Designing a minibinder against Cas2

The target is the CRISPR-associated endoribonuclease Cas2: MRVIVMFDLPVTTSKHMRTYRLFRKWLIETGFVMMQESIYSKIVLNPSAARFLIAQLKAREVNDGLIQALIITEKQFSSIEFIIGQIKSDTINDMRRLVII

The starting design is an 85-residue minibinder: NKSERRKKLFKNFVDVAKDVLEEQGNKKFAEIVEKKSEDLEDDEFFKEIKKYVEKLPDDESKEAAKIVEFFLNFFKKLAKQIDNQ

Structure prediction before any mutation:
């Protein structure tokens, strides 16, 4: 199973930038891996480990922004990764069609 | 084209959201999500799901709404990437 974290944090003030940097640092140090910008995931072994991570994420509630987390199966994670991969592939193909030397 | 890619992305994310809801035992809400997604585009779908959840004050419906909101916000992030291409 995996915990997926998605966030939308402002970066308009020095305090916002510091909060963003510290949160991203915490994700990396905790063992989350980036799936794409503002979306991270971590494999967990059991439901108790997942609930513990969710509790830690909830404790990081911010006044200016949103942090969301979800527990998913490996099958669901693979489906999400496939969707992300299709968007990247479609982007490359579209650029080849639109860009002529 | 961008419109077709957004529609495909929306359908794929609704399917994943439905599967997550079913895995958590909320098959009733998963069916509602499926039915509303067949008739509505992404913006209208989100509005209708929010209205539906407001009518169902039980805790299970609140947790199900958080799942749909997660996938809708995830969808919006990826749809923005398509729009910027």
């Amino acid at each position: 199973m995996r915990v997926i974290v998605m966030f939308d944090l402002p970066v308009t003030t020095s305090k916002h930038m510091r909060t963003y940097r510290l949160f991203r640092k915490w994700l990396i140090e905790t063992g989350f891996v980036m799936m794409q910008e503002s979306i991270y995931s971590k494999i967990v072994l059991n439901p108790s480990a997942a609930r513990f991570l969710i509790a830690q994420l909830k404790a990081r509630e911010v006044n200016d922004g949103l942090i969301q987390a979800l527990i998913i199966t490996e099958k669901q994670f693979s489906s999400i990764e496939f969707i992300i991969g299709q968007i990247k592939s479609d982007t490359i193909n579209d650029m080849r069609r639109l860009v002529i030397i | 084209n961008k419109s077709e890619r957004r529609k495909k992305l929306f359908k794929n994310f609704v399917d994943v959201a439905k599967d997550v809801l079913e895995e958590q035992g909320n098959k009733k809400f998963a069916e509602i999500v499926e039915k509303k997604s067949e008739d509505l585009e992404d913006d209208e779908f989100f509005k209708e799901i929010k209205k539906y959840v407001e009518k169902l004050p039980d805790d299970e419906s609140k947790e199900a709404a958080k799942i749909v909101e997660f996938f809708l916000n995830f969808f919006k992030k990826l749809a923005k990437q398509i729009d910027n291409q």

The site spans strands and helices of Cas2. Its strands offer the hydrophobic Ile4, Met6, Ile39 and Leu70, and its helical part adds Ile80, Ile83, Ile84 and Ile87. Polar target residues include Gln36, Gln68, Gln76, Asp90, Thr91 and Asp94. The binder meets this surface with its first and fourth helices.

All structures and outcomes here come from a computational model and have not been verified by experiment. Each trial mutates the template, meaning the best binder so far, and is compared with it.

1. Q: What do F70L, N73Y and F74K do? In helix 4, Phe70 covers target Ile4, Met6, Gln68, Ala69 and Leu70. Asn73 touches target Met6 and hydrogen-bonds to Gln68, while Phe74 contacts target Met6, Ile39, Ile80 and Ile84.

A: They are predicted to be severely damaging, leaving no reliable binding position. Shrinking one hydrophobic anchor and putting a charge on another plausibly disrupts the center of the interface.

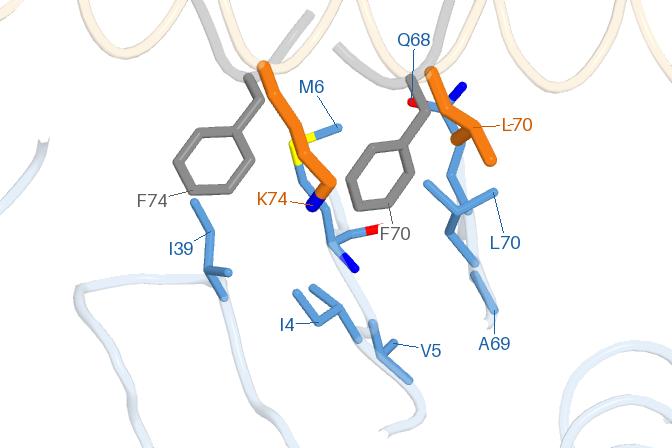
F70L and F74K overlaid on the template's pose near target Ile4, Met6, Ile39 and Leu70, with old side chains gray, new ones orange and target residues blue. Each close-up shows one of several predicted models, with close polar atoms joined by dashes; the text follows the consensus of the predictions, so the two can differ.

2. Q: How does the binder take V20I, I32F and D59E? Val20, in helix 1, rests against target Gln76; the other two positions make no lasting contact with Cas2.

A: The set is predicted to be tolerated, with no gain, so the template stays. Ile20 keeps the same partner, as suits a conservative swap, while binder Glu23 trades packing on target Thr73 for a hydrogen bond to Gln76.

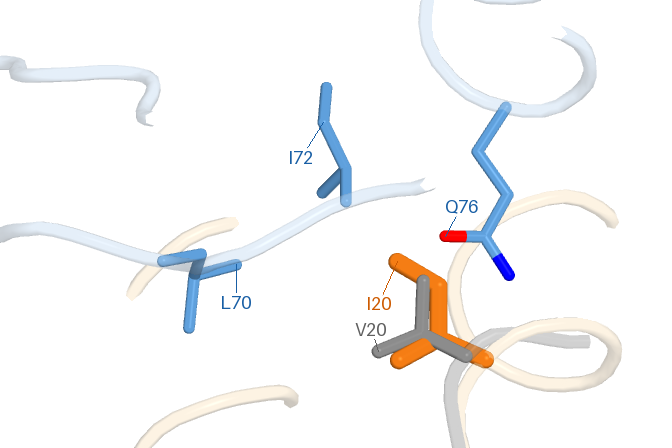
V20I beside target Leu70, Ile72 and Gln76.

3. Q: What about E23V with F74H? Glu23, in helix 1, touches target Thr73, and Phe74 sits among the target's methionine and isoleucines.

A: This pair is expected to hurt badly, and the model cannot place the binder with confidence. Histidine keeps a ring but is probably too polar for this patch, though E23V may contribute.

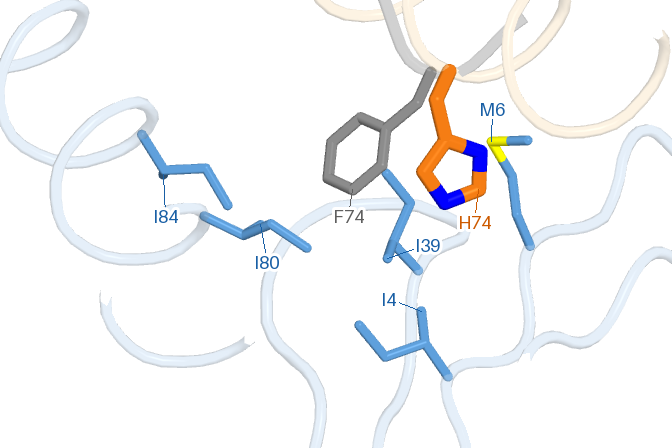
F74H overlaid on the template's pose, near target Met6, Ile39, Ile80 and Ile84.

4. Q: What happens with F70E and L78K? Phe70 lies across the target's strands, and Leu78, further along helix 4, contacts target Ile87.

A: Heavy damage is predicted, with no dependable pose. Both mutations bring charge to hydrophobic surface, where shedding water is likely to be costly.

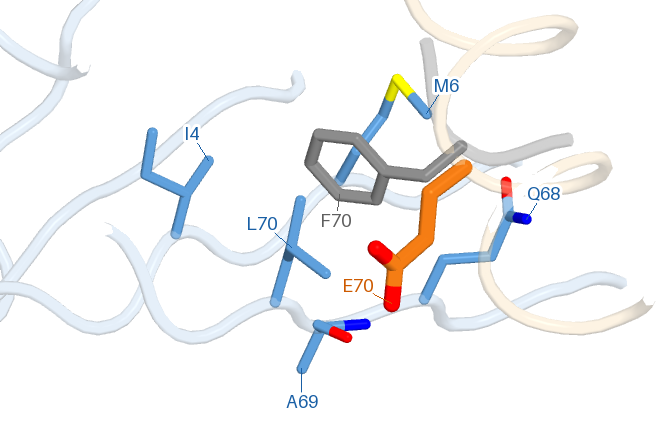
F70E overlaid on the template's pose, near target Ile4, Met6 and Leu70.

5. Q: How do I67L, N73R and Q81N fare in helix 4? Ile67 touches target Leu70, while Asn73 and Gln81 hydrogen-bond to target Gln68 and Gln36, respectively.

A: They are expected to hurt. Binder Leu67 keeps its contact, and Arg73 trades its hydrogen bond for a salt bridge to target Asp8, but Asn81 hardly reaches target Gln36. In helix 1, Arg5 loses target Asp90 and Asp94, and Phe13 loses target Ile83. These losses may outweigh the new salt bridge.

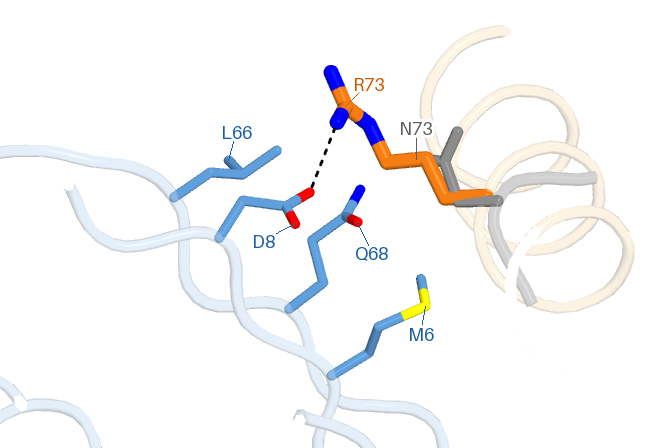
N73R with target Met6, Asp8, Leu66 and Gln68.

6. Q: What follows from F13L, F71Y and L78F? Phe13 rests on target Ile83, Phe71 on target Leu70 and Ile80, and Leu78 on target Ile87.

A: The combination is predicted to be very damaging, and no convincing complex forms. A buried hydroxyl at binder position 71 or crowding at 78 could be responsible, but the effects cannot be separated.

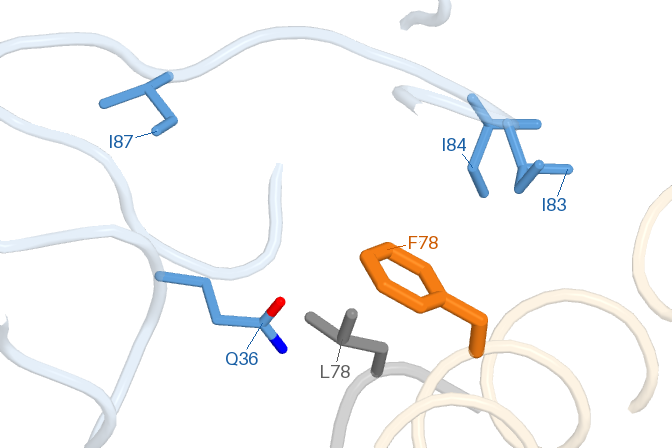
L78F near target Gln36, Ile83, Ile84 and Ile87.

7. Q: What do tyrosines do in V20Y and K77Y? Val20 touches target Gln76. Lys77, in helix 4, lies along target Met6 and Ile39 and hydrogen-bonds to the backbone of target Phe7.

A: They are expected to hurt greatly, and the binder's placement becomes uncertain. Lysine combines a flexible hydrocarbon stem with a hydrogen-bonding tip, a fit that a rigid ring may not reproduce. Tyr20 could also be too bulky.

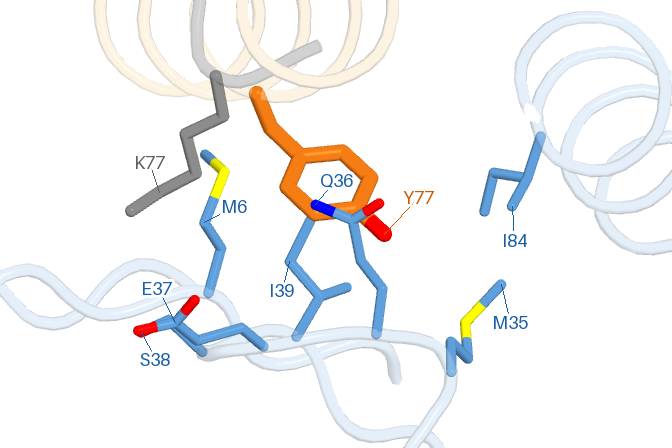
K77Y overlaid on the template's pose, near target Met6, Gln36, Ser38 and Ile39.

8. Q: What comes of K8R and Q81N? Lys8, in helix 1, only grazes target Gln86, and Gln81 hydrogen-bonds to target Gln36.

A: The pair is predicted to be damaging. Arg8 finds no steady partner. Asn81 keeps the hydrogen bond, but binder Gln85 loses its bond to target Thr91, and Arg5 again leaves target Asp90 and Asp94. Trial 5 shares Q81N, suggesting that the shorter side chain shifts this end of the interface.

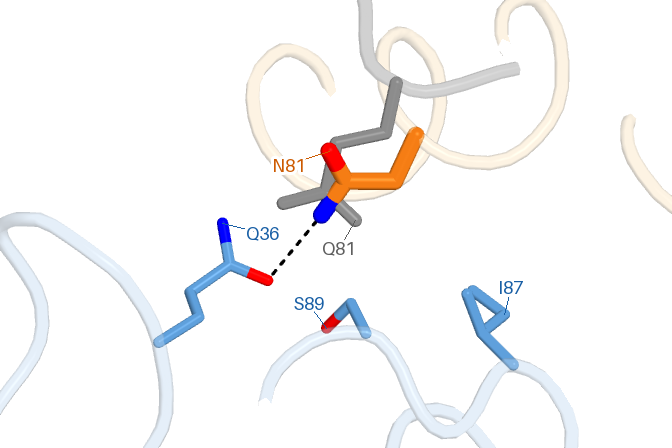
Q81N with target Gln36, Ile87 and Ser89.

9. Q: How do D19T, F70I and K77M work out? Asp19, in helix 1, hydrogen-bonds to target Gln76, Phe70 covers the target's strands, and Lys77 bonds to the target's backbone.

A: The model predicts severe damage and settles on no trustworthy pose. Methionine lacks lysine's hydrogen-bonding tip, isoleucine offers less surface than phenylalanine, and threonine may not reach as aspartate does. Any of these could matter.

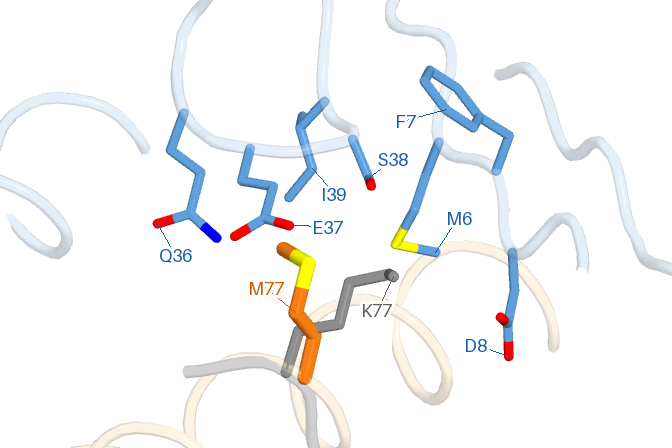
K77M overlaid on the template's pose, near target Met6, Phe7 and Ile39.

10. Q: What about R5N and Q85H, near the binder's two ends? Arg5 touches target Asp90 and forms a salt bridge with Asp94. Gln85 rests on target Thr91 and hydrogen-bonds to it.

A: These are expected to hurt. Neither new residue keeps a steady contact, and binder Glu23 and Leu78 lose target Thr73 and Ile87, respectively. Releasing both ends probably loosens the interface.

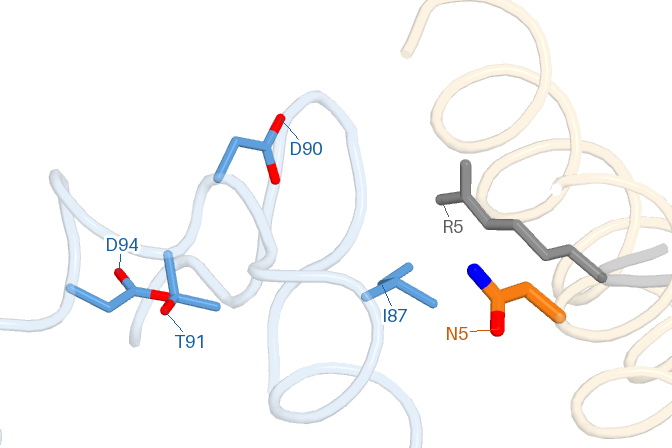
R5N near target Ile87, Asp90, Thr91 and Asp94.

11. Q: What is the effect of K7R, N12G and F74M? Lys7 has no regular target partner, Asn12 touches target Ile83, and Phe74 contacts target Met6, Ile39, Ile80 and Ile84.

A: The set is predicted to be advantageous and becomes the template. Met74 retains target Met6, Ile39 and Ile80, Gly12 only brushes target Ile83, and Arg7 stays out of contact. Unlike lysine or histidine, methionine preserves a nonpolar surface at position 74, which may be why it fits. Contacts thin out overall, however, so they do not explain the gain or single out a mutation.

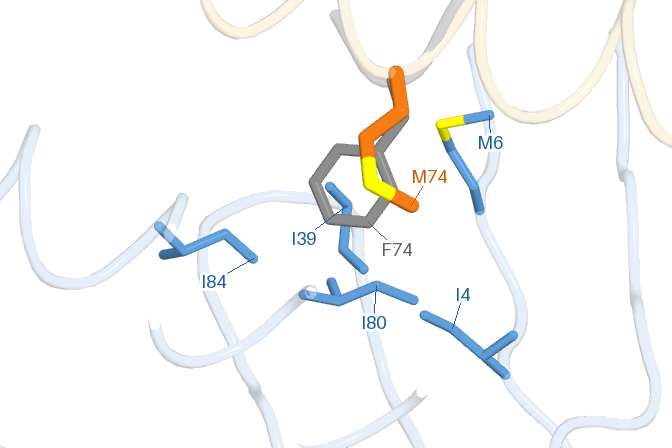
F74M among target Ile4, Met6, Ile39, Ile80 and Ile84.

12. Q: How does this template respond to L9K, F13L and F70V? Leu9 and Phe13 touch target Ile87 and Ile83, respectively, and Phe70 still spans the target's strands.

A: The mutations are expected to hurt severely, with no credible docking. Valine is probably too small to replace the ring, and Lys9 puts a charge beside a target isoleucine.

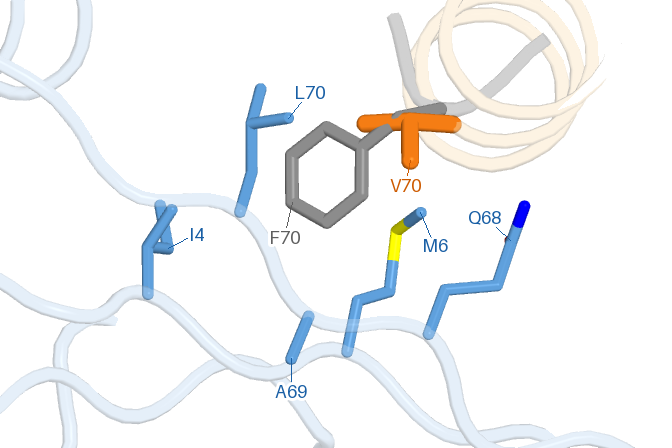
F70V overlaid on the template's pose, near target Ile4, Met6 and Leu70.

13. Q: What do F13L and I67L do together? Phe13 sits against target Ile83, and Ile67 against target Leu70.

A: They are expected to help, and both are carried into the template. Each leucine keeps its predecessor's partner. Binder Asp19, Lys77 and Leu78 gain packing on target Gln76, Ile39 and Ile84, respectively, while binder Leu9 loses target Ile87 and Phe71 loses target Ile80. The helices may seat better. Both mutations appeared earlier in damaging sets, so their companions there may have been at fault.

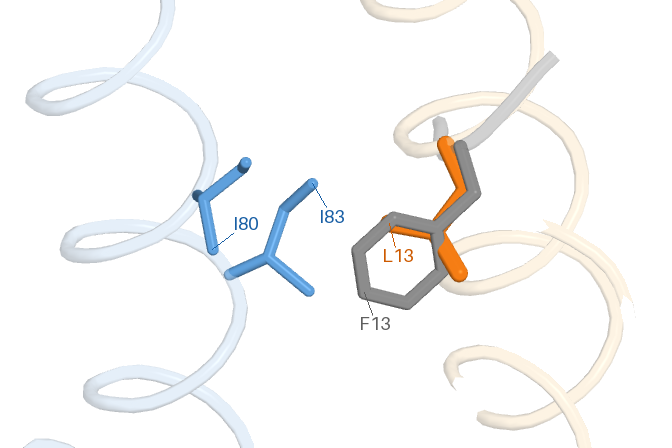
F13L beside target Ile80 and Ile83.

14. Q: What happens with R5M, D43E and Q85S? Arg5 forms its salt bridge with target Asp94, Gln85 bonds to target Thr91, and Asp43, in helix 3, has no steady target contact.

A: They are predicted to be tolerated, and the template stands. Met5 lies against target Ile87 and Asp90, while Ser85 touches target Thr91 without a hydrogen bond. Unlike asparagine in trial 10, methionine stays in contact, and its packing may offset the lost salt bridge.

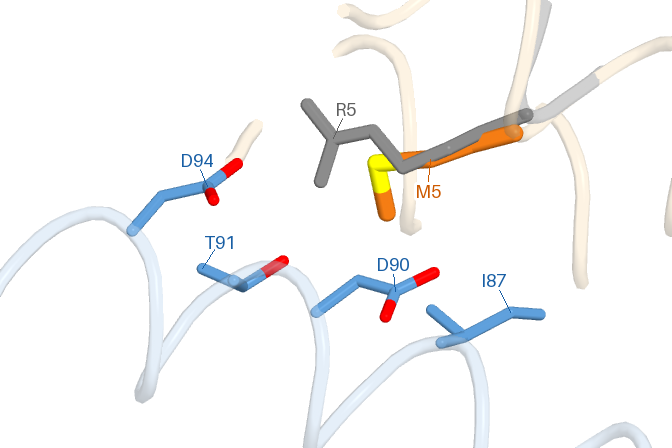
R5M with target Ile87, Asp90, Thr91 and Asp94.

15. Q: And if R5M and Q85S come with F29L? Arg5 and Gln85 hold the same target partners, Asp90, Asp94 and Thr91, while Phe29, in helix 2, is off the interface.

A: No real change is expected, so nothing is adopted. Met5 again reaches target Ile87 and Asp90, and Ser85 scarcely meets target Thr91. The polar bonds at these ends appear replaceable.

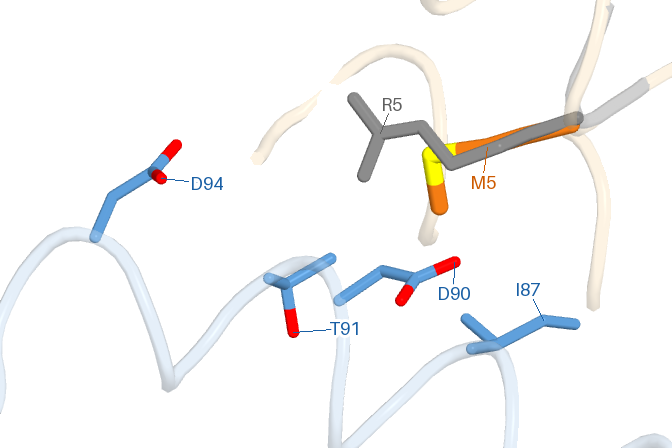
R5M, here from the variant with F29L, near target Ile87, Asp90, Thr91 and Asp94.

16. Q: What results from K27P and N73T? Lys27, in helix 2, makes no lasting target contact, and Asn73 hydrogen-bonds to target Gln68.

A: The prediction is that both are tolerated, leaving the template unchanged. Thr73 keeps the bond and packs against target Met6 and Gln68, as its hydroxyl and methyl groups allow. Binder Glu69 and Lys77 add hydrogen bonds to target Gln68 and Ser38, respectively, yet the extra contacts bring no clear benefit.

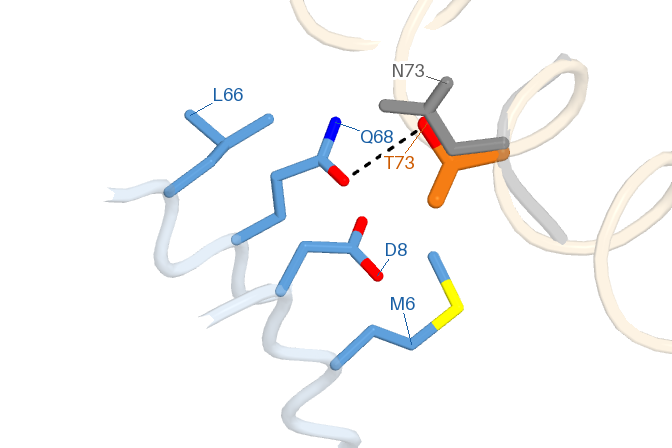
N73T with target Met6, Asp8, Leu66 and Gln68.

17. Q: Do F29L and D39E matter? Both positions are in binder helix 2, and neither steadily touches Cas2.

A: They are predicted to be neutral and are not kept. The new side chains also stay clear of the target, which likely explains the result.

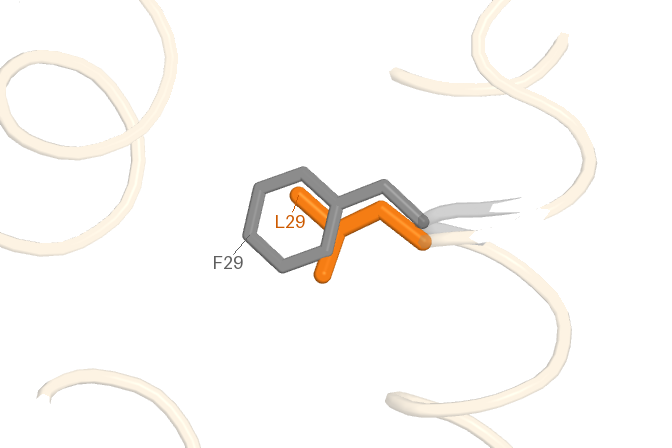
F29L, with no target residue near enough to draw.

18. Q: How do R5Y, F71R and L78M fare? Arg5 meets target Asp90 and Asp94, Phe71 touches target Leu70, and Leu78 now contacts target Gln36, Ile84 and Ile87.

A: They are predicted to be highly damaging, with no well-defined complex. Arginine's charge beside target Leu70 is a plausible cause, although the other mutations may share the blame.

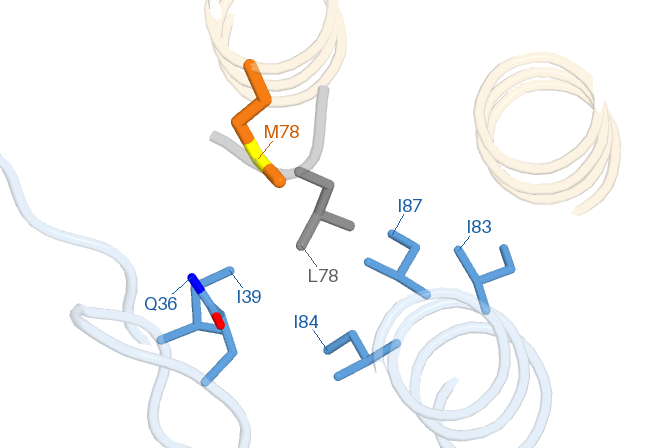
L78M overlaid on the template's pose, near target Gln36, Ile84 and Ile87.

19. Q: What about D19Y, L67Y and F70L? Asp19 packs against target Gln76 and hydrogen-bonds to it. Leu67 touches target Leu70, and Phe70 covers the strand surface around it.

A: This set is expected to hurt badly, and the binding position is again unresolved. The tyrosines may crowd their neighbors, while leucine probably covers less of the target's strands than the ring does.

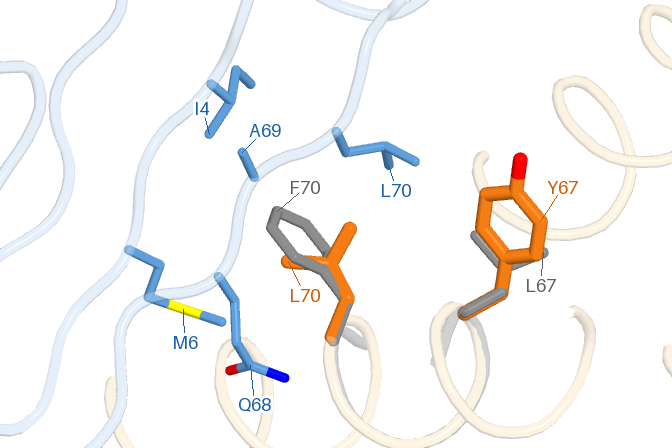
F70L and L67Y overlaid on the template's pose, near target Ile4, Met6, Gln68 and Leu70.

The best design is the template from trial 13, carrying K7R, N12G, F13L, I67L and F74M: NKSERRRKLFKGLVDVAKDVLEEQGNKKFAEIVEKKSEDLEDDEFFKEIKKYVEKLPDDESKEAAKLVEFFLNMFKKLAKQIDNQ

It is predicted to be far better than the start, and its interface is modelled with confidence.

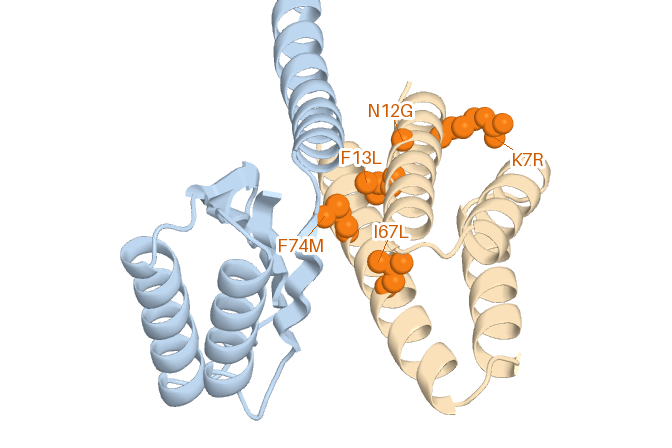
The final complex, with Cas2 pale blue, the binder pale orange and side chains that differ from the start as orange spheres.

The predictions favor a hydrophobic face on binder helix 4. Phe70 covers the target's strands, and every variant replacing it fares far worse, although none changes it alone. Leu67 and Phe71 meet target Leu70, Met74 meets target Met6 and Ile80, and Leu78 meets target Ile84 and Ile87. From helix 1, Leu13 and Val16 cover target Ile83 and Ile80.

Around that core, the model favors keeping binder Lys77 for the target's Phe7 backbone, Asp19 for target Gln76, and glutamine rather than asparagine at 81, beside target Gln36. Binder position 73 accepts a small hydrogen-bonding residue, asparagine or threonine, facing target Gln68. Position 5 accepts arginine or methionine, both long enough to stay in contact.

The predictions argue against charged or polar side chains at binder positions 70, 71, 74 and 78, against shrinking Phe70, and against leaving both ends of the binder without a target contact.